# Designing a minibinder against a Mut7-C RNAse domain

The target surface that this binder covers spans several helices, a short strand and neighbouring loops, mixing aromatic and aliphatic side chains with positively charged ones. It belongs to a Mut7-C RNAse domain-containing protein from the TACK group of archaea.

Target sequence: MAKLLLDSMCGRIARWLRFLGFDVVYAQDMEDDDIIKVARSTARVIVTRDRGLHLKALKLGLPSILLTSTNHVKNMAVILRSLDVLPSLPPVKTRCPLCNSPLIEVKAEDVKELLPSSNIATRYDKFWICPSCDKVYWIGSHWKNIKKVLDEILKEMREECDENCSR

Starting minibinder, 85 residues: QELLSERQMNSLFMMIFMDMQLGGDEDLFQSFLDLLKSGQDEEFMEQFFSYLKENFPEEYEENFSSEEAREQFIEFMKEMIDKIQ

Predicted structure:
Amino acid sequence: MAKLLLDSMCGRIARWLRFLGFDVVYAQDMEDDDIIKVARSTARVIVTRDRGLHLKALKLGLPSILLTSTNHVKNMAVILRSLDVLPSLPPVKTRCPLCNSPLIEVKAEDVKELLPSSNIATRYDKFWICPSCDKVYWIGSHWKNIKKVLDEILKEMREECDENCSR
Amino acid sequence: QELLSERQMNSLFMMIFMDMQLGGDEDLFQSFLDLLKSGQDEEFMEQFFSYLKENFPEEYEENFSSEEAREQFIEFMKEMIDKIQ
């Protein structure tokens, strides 16, 4: 699975990619030359809204994905299509959207003191913890919203294929 | 007794924040930020807890039945938003 480096304008995309299991470095407050240096030394694909950075990376032989839309679904579809990845729900493996650490599946009883109520522990059956930041995640009633967004991304990926394949 | 600890509030905040970022409309999160920055605390409270009732109904009923709990969480959110930016 490709490792990614996202520039500072791609925060929501970085969190989504981590949720889907990608190793994502989010380059906050970095100059273009430093971004290129990190991408080369860590073998990461650059994802950027900055056309200048994109063209510079390509000129230097580094893989780069340029995002040109303001629409999150279209941008996610471009990335996943470029990487030839079909995401699944729930992801087989997932990462902390905040810190990129691999999440660890845990039993409710192991994290119940961190949950806002004991009823969460009995209502839901899947929990994860980030070992680096101790944030707890669970699949709850909000999951339908996340699934809806991913279904839109998958639909967009099929529509992009139809346009490109006809050329 | 009904008040959440700081760690519990952090866990709940992170789940709500992730829901807005992953499943929600990006404009929704920005609209909440705009209400807080403009000092419209009463309108923010009403809209935010209406959102929680709709999308996190059990967490709302279990944790935010009292005005004190709701006010506590809003003050926590204001502090967290400064750190997220």

Nothing here is measured: all structures and effects on binding are a model's predictions. Each candidate adds mutations to the incumbent, the best binder so far, which is initially the starting design.

## Candidate 1

Q: What does Leu12Tyr + Gly23Arg, both in helix 1, do?

A: The predicted effect is negative. Both mutations add bulk, but neither the starting design nor this candidate is placed reliably on the target, so contacts cannot explain the result.

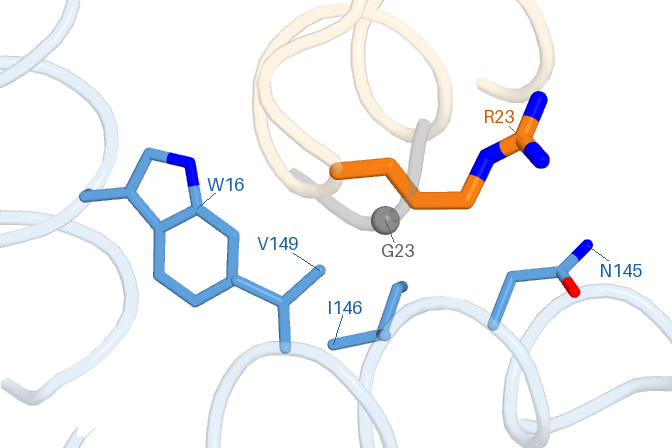
Gly23Arg with target Trp16, Asn145, Ile146 and Val149; close-ups show the old side chain gray, the new orange and target residues blue. Throughout, dashed lines are the polar contacts of just the one model drawn; the text follows the consensus of the predictions, so the two can differ.

## Candidate 2

Q: How does Asn10Gln + Glu59Ala fare?

A: It scores below the incumbent. Helix 1 gets a longer amide and helix 4 loses a charge, with no dependable interface to interpret.

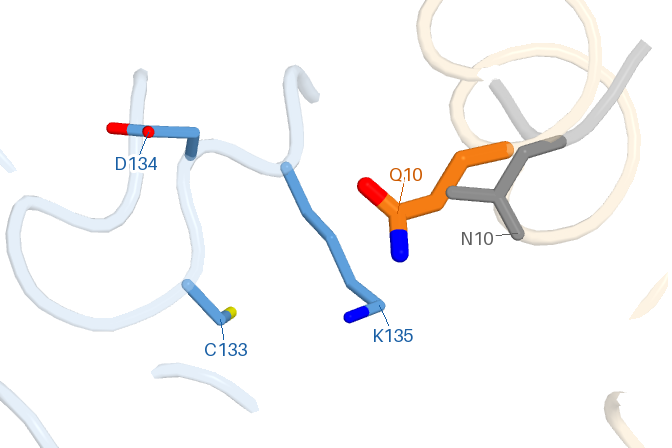
Asn10Gln with target Cys133, Asp134 and Lys135.

## Candidate 3

Q: What follows from Asp19Ser + Leu22Val in helix 1?

A: Shrinking these side chains has a negative predicted effect. The binder's placement remains uncertain, and so does the cause.

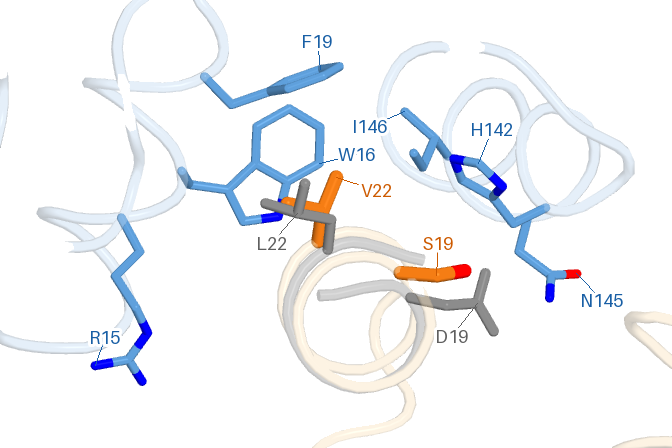
Leu22Val + Asp19Ser with target Arg15, Trp16, Phe19, His142, Asn145 and Ile146.

## Candidate 4

Q: Where does Gln21Leu + Glu62Arg land?

A: It scores below the starting design. Helix 1 becomes more hydrophobic and a helix 4 charge reverses, but there are no trustworthy contacts to compare.

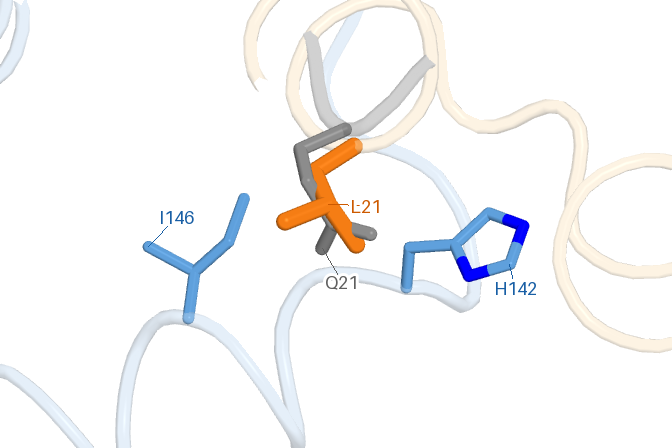
Gln21Leu with target His142 and Ile146, the old binder overlaid on the new pose.

## Candidate 5

Q: What is the effect of Arg7Glu + Asn63His, in helices 1 and 4?

A: It is predicted to be negative. The charge reversal and new imidazole ring leave the binding mode unresolved.

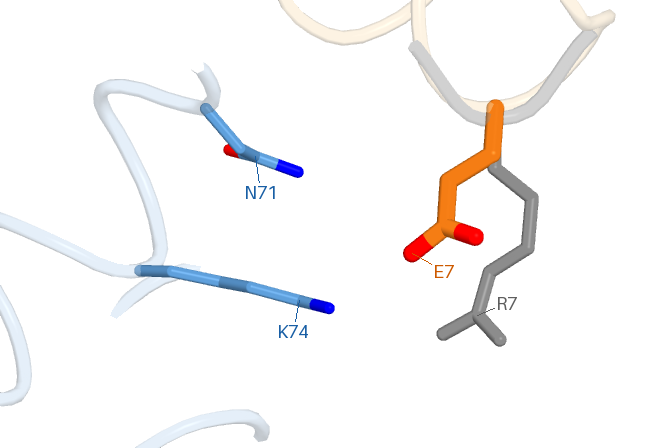
Arg7Glu with target Asn71 and Lys74, the old binder overlaid on the new pose.

## Candidate 6

Q: How does Gln8Asp compare?

A: The candidate scores below the incumbent. A shorter, acidic side chain replaces an amide in helix 1, again without a credible pose to show why that matters.

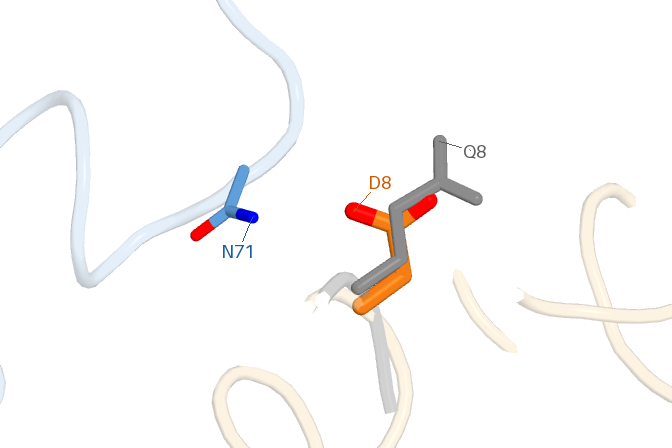
Gln8Asp with target Asn71, the old binder overlaid on the new pose.

## Candidate 7

Q: What about Gln8Met + Gly23Gln in helix 1?

A: The predicted effect is negative. Replacing glycine often steadies a helix, but no benefit shows in this pair, and the docking is too uncertain to explain it.

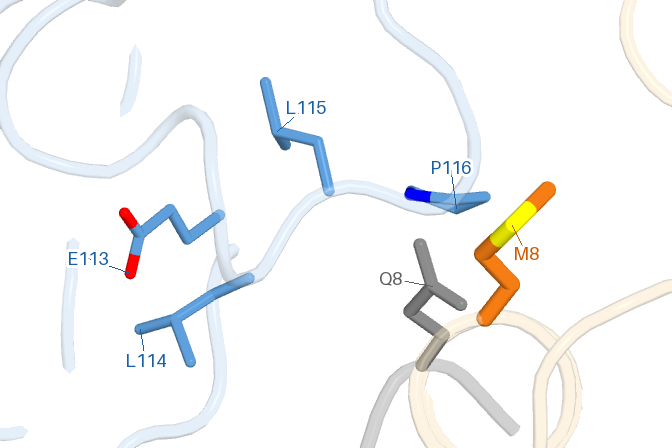
Gln8Met with target Glu113, Leu114, Leu115 and Pro116.

## Candidate 8

Q: What does Met15Asn in helix 1 do?

A: It scores above the starting design and becomes the incumbent. Where there was no reliable pose, binder Asn15 now hydrogen-bonds to the backbone of target Val136 and Trp138 and rests against Tyr137 and Trp138. An amide can both donate and accept hydrogen bonds, so it plausibly anchors the helix to this strand as methionine cannot.

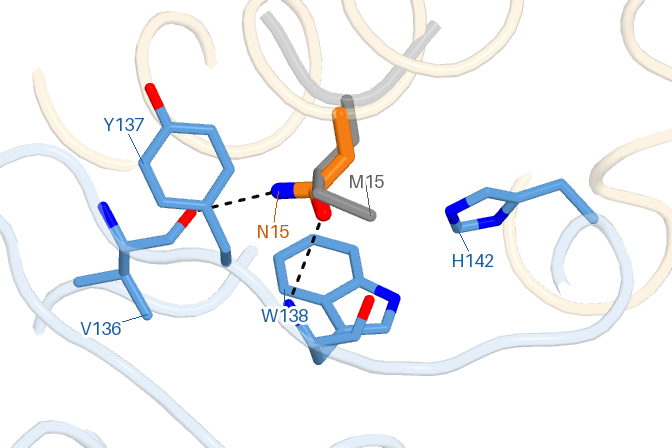
Met15Asn with target Val136, Tyr137, Trp138 and His142.

## Candidate 9

Q: How does Leu4Ile + Leu22Ile fare?

A: It scores far below the incumbent, and the pose becomes uncertain. Beforehand, binder Leu4, in a loop, touches target Pro116, while Leu22 in helix 1 nestles among target Arg15, Trp16, Phe19 and Ile146. Isoleucine branches closer to the backbone and may fit poorly, though either mutation could be responsible.

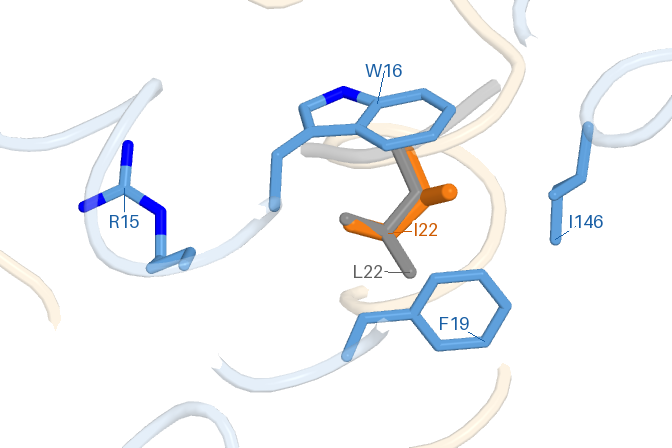
Leu22Ile with target Arg15, Trp16, Phe19 and Ile146.

## Candidate 10

Q: What follows from Asp19Ala + Lys83Glu, in helices 1 and 5?

A: The predicted effect is positive, and both mutations carry forward. Binder Ala19 keeps the contact with target His142, perhaps without the cost of partly burying a charge. Binder Lys83 had no steady partner, whereas Glu83 forms a salt bridge with target Lys135. Elsewhere, binder Ser11 gains contact with target Trp138, and the backbone of binder Gly24 loses a hydrogen bond to target Arg12. The credit cannot be divided between the mutations.

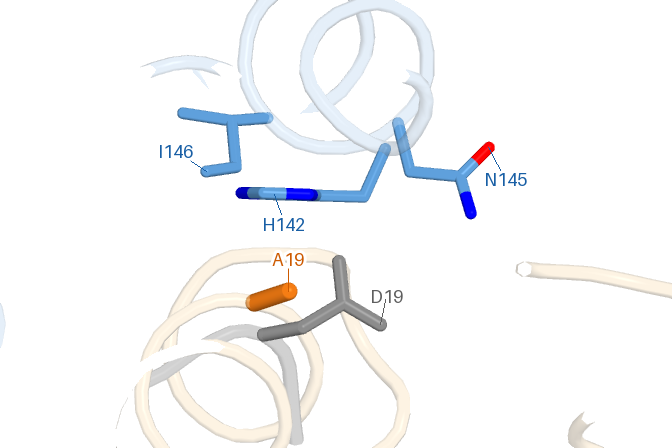
Asp19Ala with target His142, Asn145 and Ile146.

## Candidate 11

Q: Where does Glu26Met + Met80Pro, in helices 2 and 5, land?

A: It scores below the incumbent. Binder Met26 still touches target Arg12 but offers no complementary charge. Binder Pro80 loses a glancing contact with target Lys135 and may distort its helix. Binder Gln8 and Ser11 also stop packing against target Leu115 and Trp138, respectively, and binder Glu58 loses its salt bridge to target Arg123.

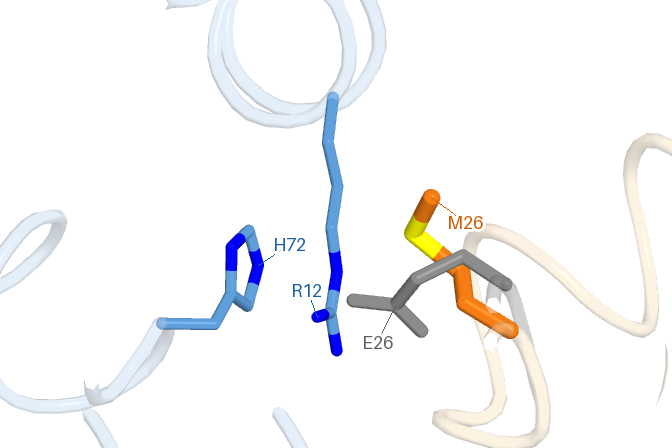
Glu26Met with target Arg12 and His72.

## Candidate 12

Q: What does Leu12Glu + Glu58Tyr do?

A: The predicted effect is strongly negative, leaving no reliable pose. In the incumbent, Leu12 lies against target Pro116, and Glu58 in helix 4 pairs with target Arg123. Placing a charge against the nonpolar proline ring, removing the salt bridge, or both could account for this.

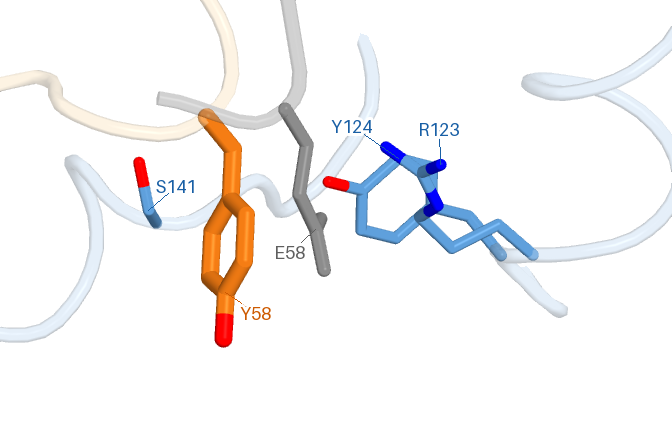
Glu58Tyr with target Arg123, Tyr124 and Ser141.

## Candidate 13

Q: How does Asn63Asp in helix 4 compare?

A: It scores below the incumbent. Binder Asn63 only grazes target Pro116, while Asp63 packs against it, so contact alone does not explain the decline. A charge may be unwelcome beside that ring.

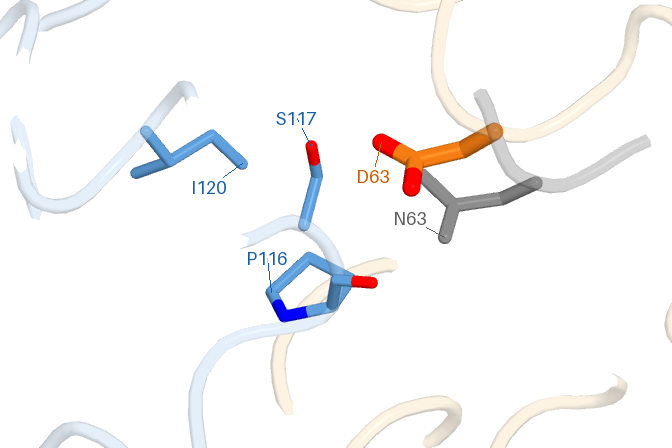
Asn63Asp with target Pro116, Ser117 and Ile120.

## Candidate 14

Q: What comes of Gln8Lys + Glu83Pro?

A: The pair has a negative predicted effect. Binder Lys8 keeps touching target Leu115 and Pro116 and adds Leu114, but lacks glutamine's hydrogen bond to the Leu115 backbone. Binder Pro83 gives up the salt bridge to target Lys135. The lost polar interactions probably outweigh the added packing.

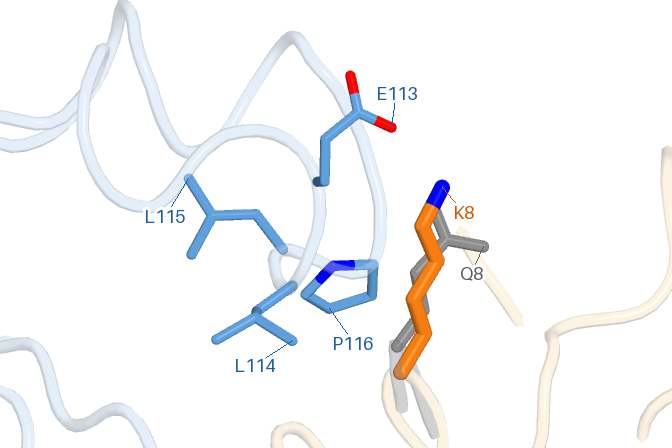
Gln8Lys with target Glu113, Leu114, Leu115 and Pro116.

## Candidate 15

Q: How does Leu12Met + Ala19Leu fare?

A: This candidate scores far below the incumbent. Binder Met12 retains contact with target Pro116, and binder Leu19 reaches target Ile146 as well as His142, so the contacts reveal no obvious loss. Crowding at position 19 or methionine's flexibility at position 12 are possible causes.

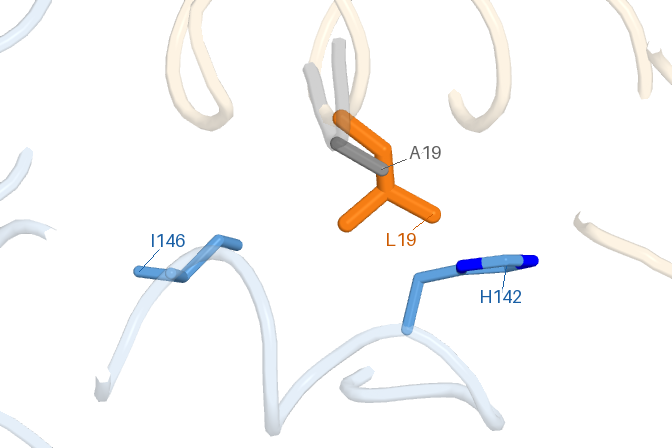
Ala19Leu with target His142 and Ile146.

## Candidate 16

Q: What is the effect of Ser11Glu + Ala19Phe in helix 1?

A: The predicted effect is large and negative, and the binder's placement becomes doubtful. The incumbent's Ser11 hydrogen-bonds to the backbone of target Leu114 and touches Trp138, while its Ala19 sits against target His142. Both sites may lack room for larger side chains, although neither mutation is tested alone.

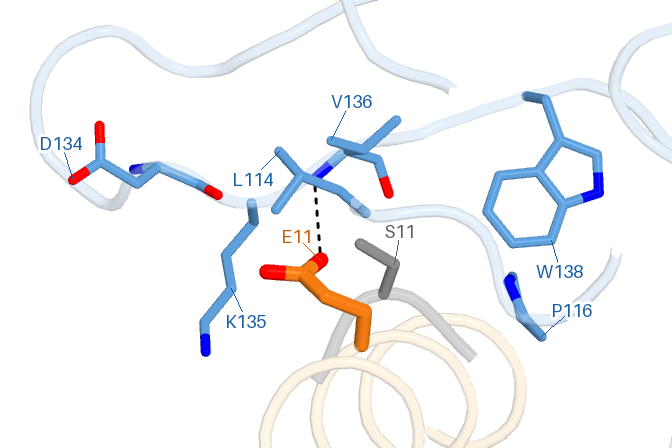
Ser11Glu with target Leu114, Pro116, Asp134, Lys135, Val136 and Trp138.

## Candidate 17

Q: Where does Met14Ile + Gln21Glu in helix 1 land?

A: It scores far above the incumbent and replaces it. Binder Ile14 keeps contact with target Lys135 and Tyr137 but no longer reaches Leu98. Binder Glu21 turns a hydrogen bond with target Arg15 into a salt bridge, and also packs against target Arg12, hydrogen-bonding to it through its own backbone. An acid plausibly suits these arginines, but isoleucine may contribute too. The gain comes despite binder Leu22 losing its backbone hydrogen bond to target Trp16, and binder Glu58 its salt bridge to target Arg123.

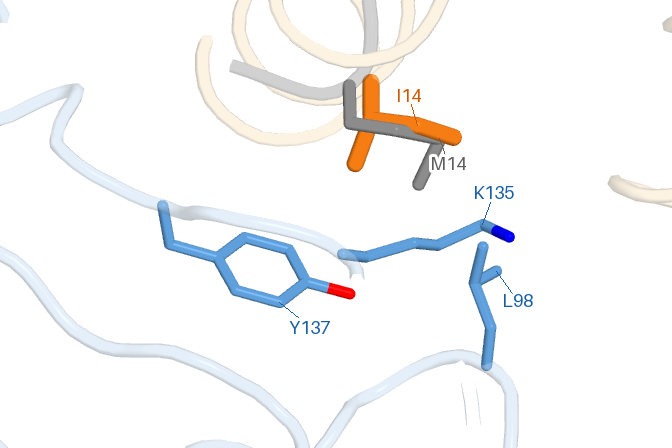
Met14Ile with target Leu98, Lys135 and Tyr137.

## The resulting design

The best design carries Met14Ile + Asp19Ala + Gln21Glu + Lys83Glu on top of Met15Asn. It scores far above the start, with a confidently predicted interface.

Final sequence: QELLSERQMNSLFINIFMAMELGGDEDLFQSFLDLLKSGQDEEFMEQFFSYLKENFPEEYEENFSSEEAREQFIEFMKEMIDEIQ

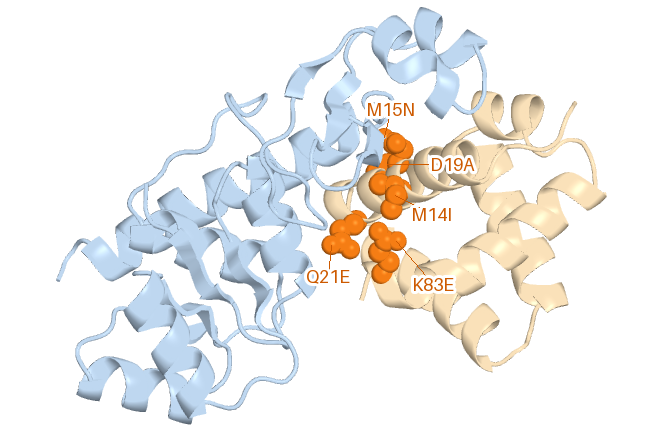
The final complex, with the target pale blue, the binder pale orange and side chains differing from the start as orange spheres.

## What this target wants

The predictions favor an interface carried by binder helix 1. The clearest evidence supports asparagine at position 15, bonding to the backbone of target Val136 and Trp138. Binder Gln8 and Ser11 add further hydrogen bonds to the target's backbone.

Nonpolar packing surrounds these anchors. Binder Leu4 and Leu12 cover target Pro116, binder Ile14 and Met18 meet target Tyr137, and binder Leu22 fits against target Trp16, Phe19 and Ile146. A small alanine at position 19 appears to suit target His142.

Around the edges, the predictions favor glutamates facing the target's basic residues: binder Glu21 with Arg15, Glu26 with Arg12, Glu59 and Glu62 with Arg123, and Glu83 with Lys135. Acid is not favored everywhere, as binder Asp63 shows.

Other warnings come from paired mutations and are less certain. The predictions disfavor bulk at binder positions 11 and 19, charge at 12, isoleucine for the leucines at 4 and 22, and proline in helix 5.